# Stepwise changes to a minibinder for a DUF2513 protein

The target is a DUF2513 domain-containing protein from Paracoccus aminophilus.

Target sequence: MKLDMELVRDILLWIEENQVTPRAEIDDIPIAGKTDVEIGYHVALLCQAGFLDASLEEVTGTDGEDYLIYTVRTIWMTGHDLLDNLRSKSALDEAVALAASAGKGGLISVYKALQDSAVAAMIAYAAARIRGT

Starting binder sequence: MLSKEELNEYFEEIVARFPASGAERTHEAINEFLARERERLTRQYGPENDELIKRLIMVLRLHLRKHYAPQ

The predicted pose of the binder on its target:
Amino acid sequence: MKLDMELVRDILLWIEENQVTPRAEIDDIPIAGKTDVEIGYHVALLCQAGFLDASLEEVTGTDGEDYLIYTVRTIWMTGHDLLDNLRSKSALDEAVALAASAGKGGLISVYKALQDSAVAAMIAYAAARIRGT
Amino acid sequence: MLSKEELNEYFEEIVARFPASGAERTHEAINEFLARERERLTRQYGPENDELIKRLIMVLRLHLRKHYAPQ
Repeated sequence: MKLDMELVRDILLWIEENQVTPRAEIDDIPIAGKTDVEIGYHVALLCQAGFLDASLEEVTGTDGEDYLIYTVRTIWMTGHDLLDNLRSKSALDEAVALAASAGKGGLISVYKALQDSAVAAMIAYAAARIRGT
Repeated sequence: MLSKEELNEYFEEIVARFPASGAERTHEAINEFLARERERLTRQYGPENDELIKRLIMVLRLHLRKHYAPQ
């Protein structure tokens, strides 16, 4: 299944907006236009990469199909940082492009590249200010 | 305490009951149906089974959405 950075952003936004108390657990993250399989896969990626604190369980139904159920407790500080990066349209577009070309490495590689881009932009701005006087 | 066999039986029973209920095939209707089923099972089996009932309902939600309200 392909890494979808718009879905990653939307999952984090949904949790941020719908976790009305610090202790509220979230077990359903409905995102319009996305299947439960896509959503579950991306919740699992966010957990594995250290962005979400959640319990994950694979359950086989009597129909012989496997289901991924999850209980999200909180977004880690790194998950909030990732979300903040993805709020910008230009950063989101960069993340989508990185995910399309990434192959291996996945979500952590995209996050690191976004951080590196933000640092590079800050350094270029600071250098411009020093030279302009 | 609910056994694996009882949970499987309830899964099959509830899956059959949703389409027979006449409910609309929407995510909202599935959520309302399952909220009633969760409440019923919770009353019947008490708090010691709450985690098992919760997990059963979570799997049922995914199953009913896939088969009756995709997207």

All structures and outcomes described here are predictions from a model, not experimental measurements.

## Round 1: F11L

The binder's F11, on helix 1, rests against target T62 and is changed to leucine. The change is computed to be strongly unfavorable, so the starting design remains the baseline, the best design so far. The model cannot place the variant on the target with confidence. Leucine is also hydrophobic, but it may be a poor substitute for the broad, flat ring.

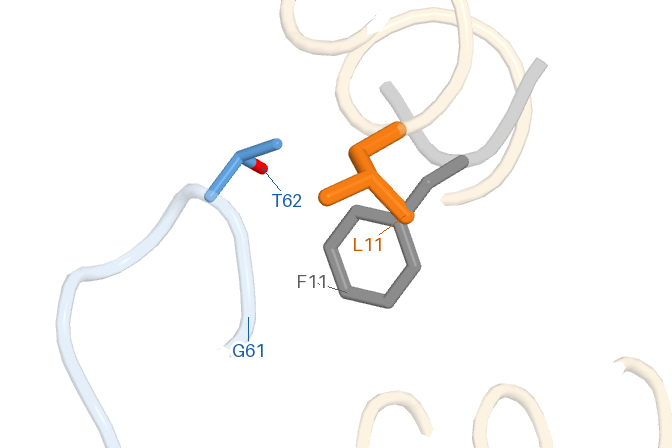
F11L beside target G61 and T62, with the variant laid onto the baseline's pose; the old side chain is gray, the new one orange and target residues blue. Throughout, dashed lines are the polar contacts of just the one model drawn; some don't hold up in repeat predictions, and the text doesn't count them.

## Round 2: N8D, L62I and K66A

On helix 1, binder N8 touches target T62. On helix 3, L62 lies against target D36 and Y67, and K66 forms a salt bridge with target E65. With N8D, L62I and K66A together, the design comes out far behind in the prediction. No reliable binding arrangement emerges. Removing a charge pair could hurt, as could isoleucine's lower helix propensity, but this round cannot separate the causes.

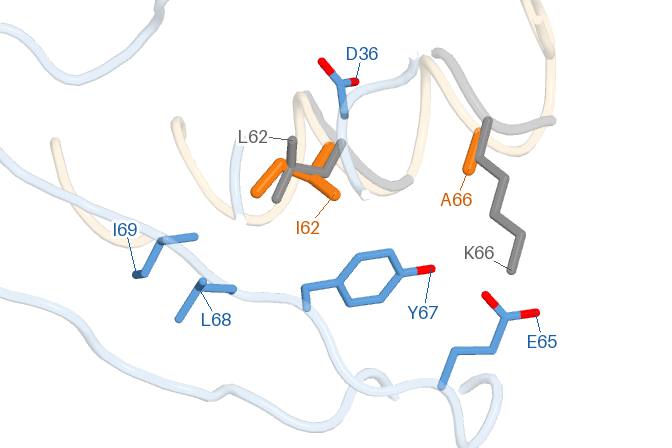
L62I and K66A, overlaid on the baseline's pose, with target D36, E65, Y67, L68 and I69.

## Round 3: V59S

Serine replaces the binder's V59, which sits on helix 3 against the target's own V59, Y67 and I69. The calculation heavily disfavors this change and leaves the binder's position uncertain. A small polar side chain probably covers this hydrophobic patch poorly, and burying a hydroxyl without a partner is costly.

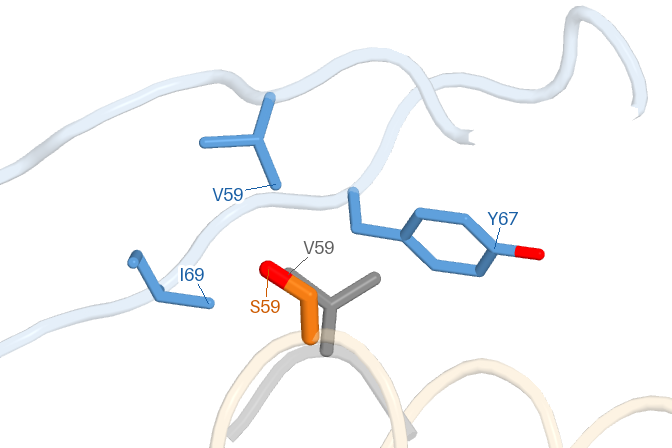
Binder V59S with target V59, Y67 and I69.

## Round 4: H63Y

Binder H63, on helix 3, both touches and hydrogen-bonds to target D63 and Y67. It becomes tyrosine. The predicted effect is positive, and H63Y enters the baseline.

Y63 lies against the same residues without the hydrogen bonds. Nearby, binder K66 now touches target Y67 and binder H67 touches target D63, while binder V59 loses contact with target Y67. The larger ring may supply enough packing to outweigh the lost polar interactions.

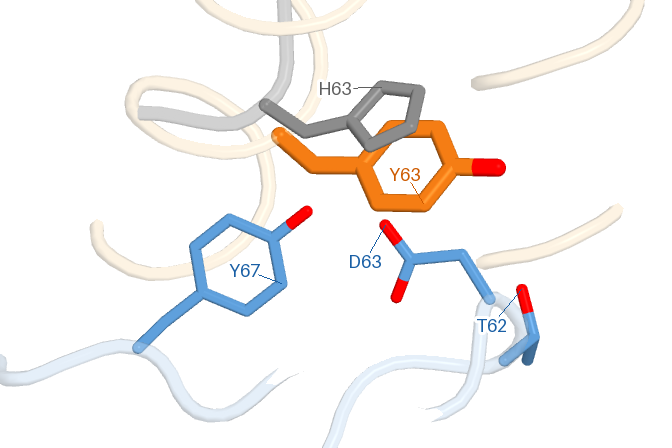
H63Y with target T62, D63 and Y67.

## Round 5: Q71E

The binder ends in a loop whose Q71 only grazes target T35. Changing it to glutamate is computed to be unfavorable, and the baseline stands. E71 makes the same faint contact, so direct contacts do not explain the result. One possibility is longer-range repulsion from this acidic face of the target.

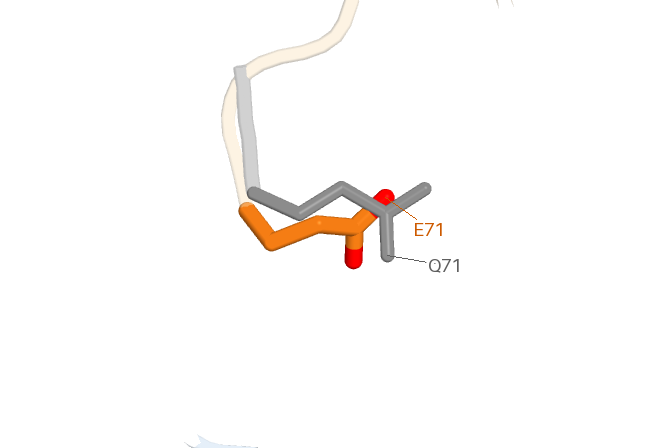
Q71E, with no target residue near enough to draw.

## Round 6: F11L

Leucine again replaces binder F11 against target T62, this time with Y63 present. The variant falls far behind the baseline in the prediction. L11 hardly reaches the threonine, which supports the idea that leucine cannot reproduce the ring's packing.

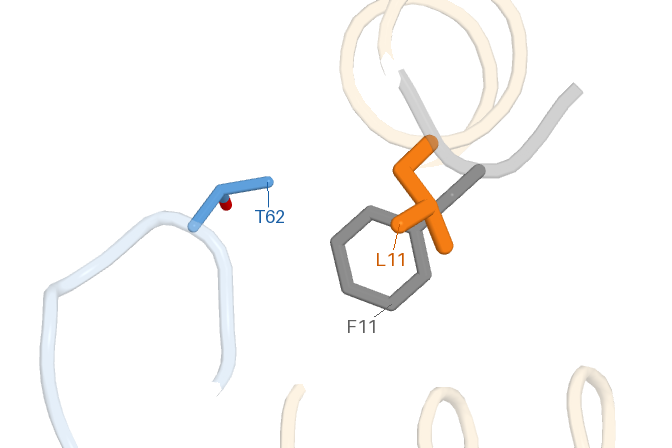
F11L next to target T62.

## Round 7: F11E, E12R and E48Q

On the binder's helix 1, F11 rests on target T62 and E12 now just brushes it, while E48 lies in a loop with no lasting target contact. The combination of F11E, E12R and E48Q is favored by the calculation, and all three are carried forward.

E11 fits against target G61 and T62, hydrogen-bonding to the threonine's backbone and side chain. R12 also touches T62, while binder H67 loses its packing against target D63. Glutamate plausibly satisfies polar groups that a phenyl ring could only cover, though none of the changes can take sole credit here.

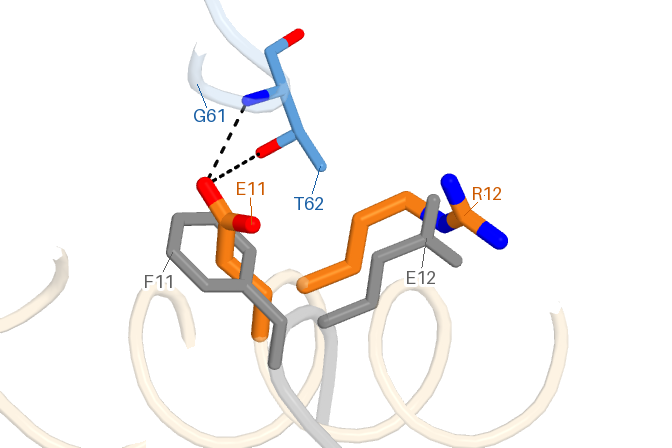
F11E and E12R with target G61 and T62.

## Round 8: R12S, R55Y and M58F

Binder R12 touches target T62. On helix 3, R55 pairs with target E57 and leans on target I69, and M58 lies against target D27 and I69. They become serine, tyrosine and phenylalanine, respectively. The predicted effect is strongly negative, with no dependable model of the complex. A lost salt bridge or crowding by rigid rings could be responsible, but the changes are not tested separately.

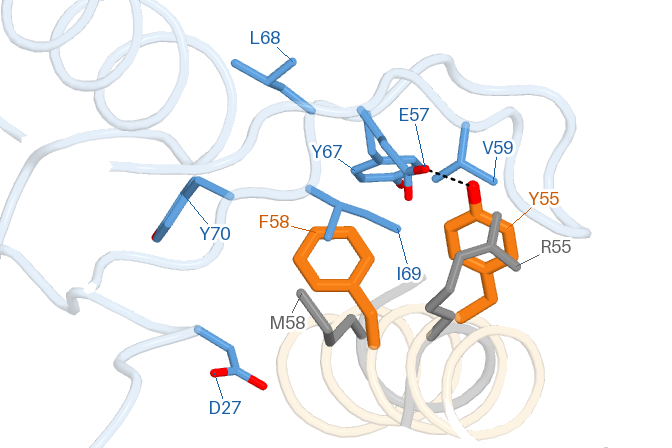
M58F and R55Y among target residues including D27, E57, I69 and Y70.

## Round 9: Q71N

The binder's terminal Q71, which skims target K34 and T35, is shortened to asparagine. The prediction comes out about level, and the baseline keeps glutamine. N71 has no persistent target contact, suggesting that those glancing touches contribute little.

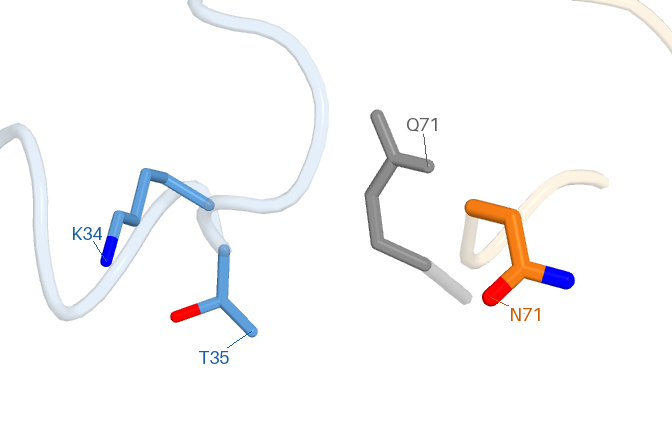
Q71N with target K34 and T35.

## Round 10: Y10L

Binder Y10, on helix 1, makes no stable contact with the target and is changed to leucine. This variant comes out ahead in the prediction and becomes the baseline. L10 does not engage the target either, but binder N8 regains contact with target T62. The effect may be indirect, perhaps through leucine's strong helix propensity or a shift in how helix 1 sits.

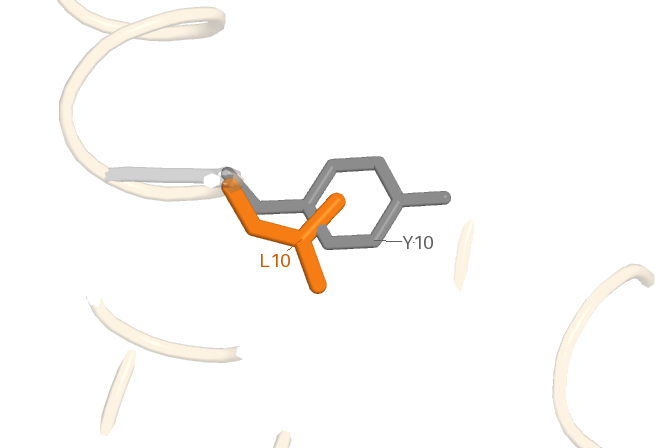
Y10L, with no target residue within drawing distance.

## Round 11: L52A

Alanine replaces L52, a residue of the binder's helix 3 with no consistent target contact. The predicted effect is roughly neutral, so leucine stays. A52 also lacks a target partner, and the larger side chain seems unnecessary for the modelled interface.

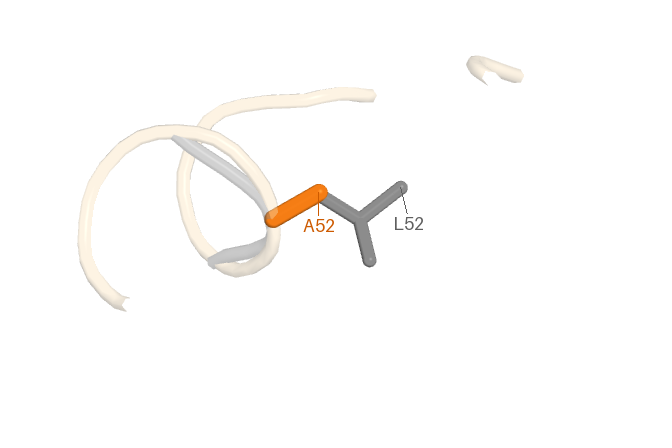
L52A, with no target residue close enough to show.

## Round 12: K54G

Binder K54, on helix 3, forms a salt bridge with target E25 and is changed to glycine. The calculation shows little preference, and the baseline is unchanged. The bridge disappears, as does the contact between binder M58 and target Y70. This charge pair appears dispensable, as salt bridges often are when water can solvate both partners.

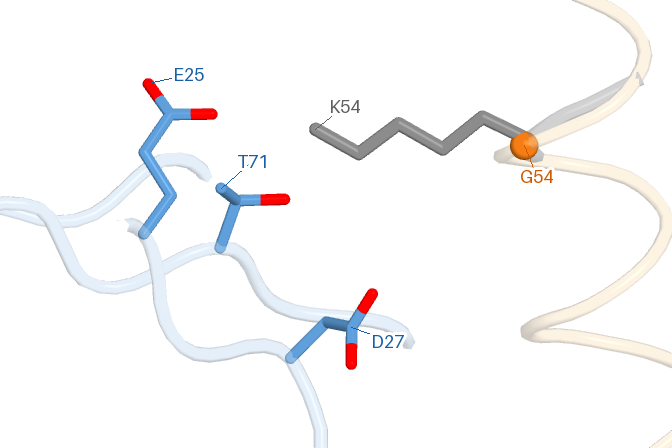
K54G with target E25, D27 and T71.

## Round 13: R65P

Binder R65 reaches from helix 3 to form salt bridges with target D28 and D36. Proline in its place is computed to be highly unfavorable. P65 scarcely meets D36, and new contacts from binder V59 to target Y67 and from binder K66 to target E65 do not compensate. Proline removes the charge and lacks the backbone NH that a helix uses for hydrogen bonding, so both effects may contribute.

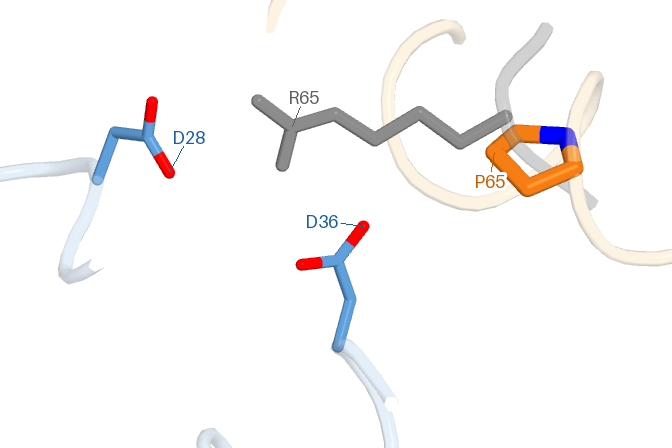
R65P with target D28 and D36.

## Round 14: K54R

Binder K54, the partner of target E25, now becomes arginine. The design is about even with the baseline in the prediction, and lysine is retained. R54 trades the salt bridge for a hydrogen bond to target T71. Together with the glycine result, this suggests a tolerant position.

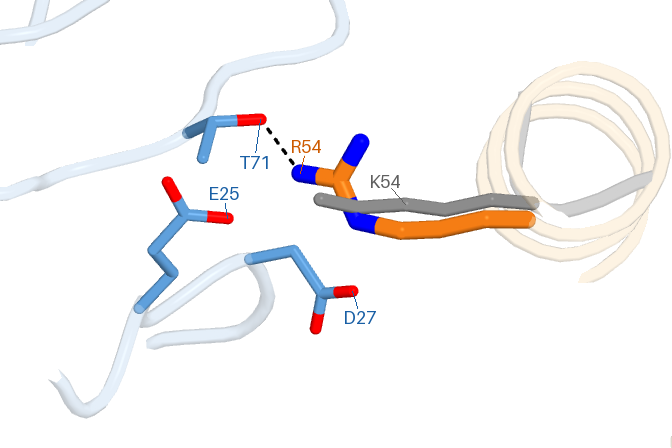
K54R with target E25, D27 and T71.

## Round 15: E11Y, K66Y and Q71T

Binder E11 touches target G61 and hydrogen-bonds to T62. Binder K66 pairs with target E65 and lies along Y67, while the binder's Q71 brushes the target loop from I31 to T35. Together, E11Y, K66Y and Q71T are strongly disfavored by the calculation.

Y11 touches target T62 and Y66 touches target E65 and Y67, but the hydrogen bonds and salt bridge are gone, and binder T71 finds no regular partner. Binder N8 and R12 also lose target T62, and binder R55 loses target I69. Ring packing seems a poor replacement for these polar interactions, though the blame cannot be divided.

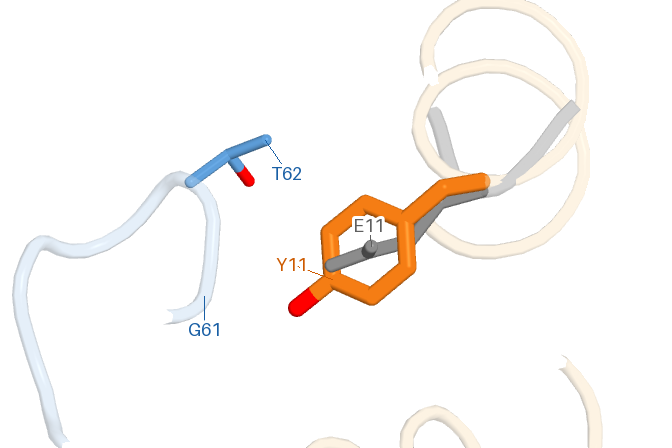
E11Y with target G61 and T62.

## Round 16: E11L

Only binder E11 changes here, from the glutamate that hydrogen-bonds to target T62 to a leucine. The predicted effect is large and negative. L11 still touches the threonine, but its side chain cannot hydrogen-bond, and binder N8 loses contact there too. This isolates position 11 and suggests that glutamate's polar end matters more than simply filling the space.

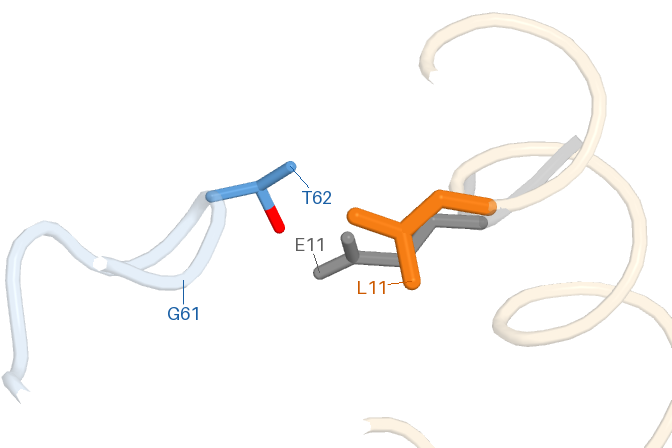
E11L with target G61 and T62.

## Round 17: E11F, K54D and Y63F

In the baseline, binder E11 bonds to target T62, K54 pairs with target E25, and Y63 rests on target D63 and Y67. With E11F, K54D and Y63F, the design comes out far behind in the prediction.

F63 keeps the ring contacts, D54 has no stable partner, and F11 touches target T62 without hydrogen bonds. Binder N8 and R12 lose that threonine, and binder M58 loses target Y70. Removing E11 is a plausible cause, but aspartate near the target's acids or the missing tyrosine hydroxyl could also matter.

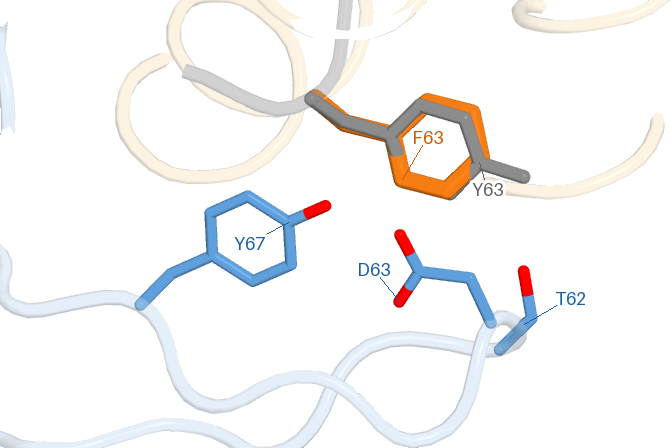
Y63F with target T62, D63 and Y67.

## Round 18: K66E

This change reverses the charge of binder K66, which bridges to target E65 and lies against target Y67. It is computed to be unfavorable. E66 loses the bridge and only grazes Y67. Binder M58, V59 and H67 lose interactions with target Y70, I69 and D63, respectively, although other contacts form, including a hydrogen bond from binder Q71 to the backbone of target G33. Repulsion from target E65 may be shifting helix 3.

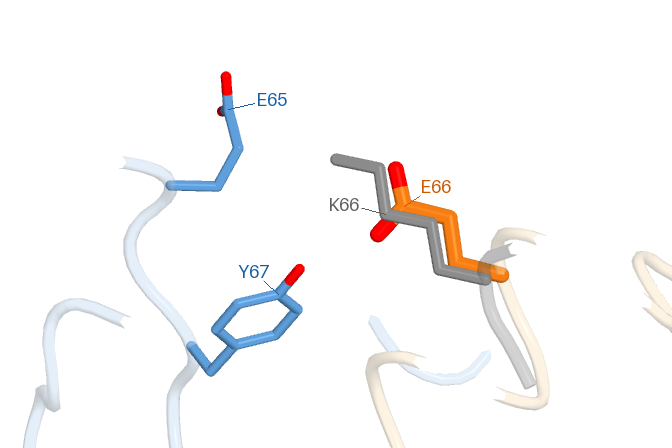
K66E with target E65 and Y67.

## Round 19: E11A

Binder E11, set against target G61 and T62, is trimmed to alanine. The calculation disfavors the change, and the baseline holds. A11 makes only marginal contact with the threonine, and binder N8 loses its own. Missing hydrogen bonds are again the likely cause, although the contacts do not explain why alanine costs less than leucine.

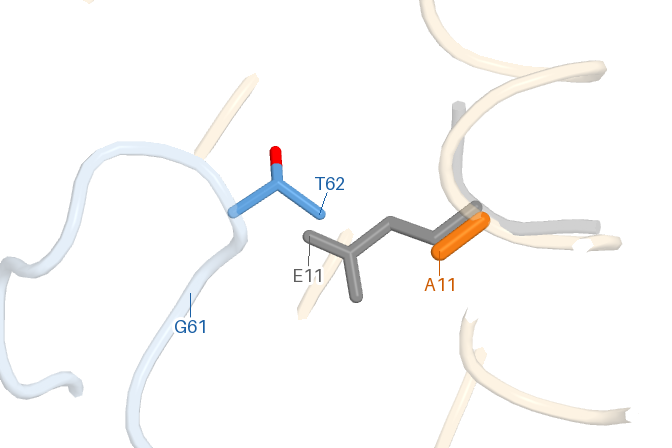
E11A with target G61 and T62.

## The resulting design and what the target wants

The best design is the baseline set in round 10, carrying Y10L, F11E, E12R, E48Q and H63Y. It comes out far ahead of the starting design in the prediction, and its interface is modelled with confidence.

Final binder sequence: MLSKEELNELEREIVARFPASGAERTHEAINEFLARERERLTRQYGPQNDELIKRLIMVLRLYLRKHYAPQ

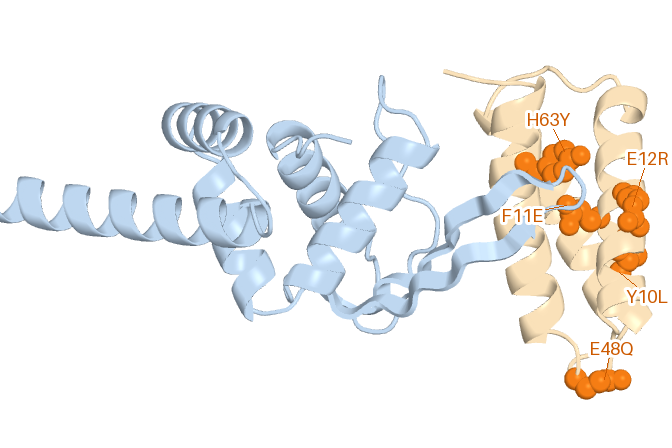
The whole final complex, with the target pale blue, the binder pale orange and side chains that differ from the start as orange spheres.

The predictions favor a binder whose helix 3 combines hydrophobic packing with positive charge. Binder M58, V59, L62 and Y63 cover the target strand around Y67, I69 and Y70. Valine is strongly preferred to serine at binder position 59, and tyrosine is preferred to histidine at 63. Around this patch, binder R55 pairs with target E57, R61 with target D27 and D28, R65 with target D28 and D36, and K66 with target E65, while H67 hydrogen-bonds to target D63. Single changes support keeping R65 and K66. R55 is changed only in combination, and the roles of R61 and H67 rest on modelled contacts alone.

On helix 1, the predictions favor glutamate at position 11, hydrogen-bonded to target T62, with binder N8 and R12 packed alongside. Leucine is preferred to tyrosine at position 10 despite having no direct partner. Binder positions 52 and 54 tolerate the single changes tried, and position 71 accepts asparagine.

The calculations argue against leucine or alanine at binder position 11, proline at 65, and glutamate at 66 or 71. They also disfavor the combinations that put aromatic rings in place of the charged residues at 11, 55 and 66.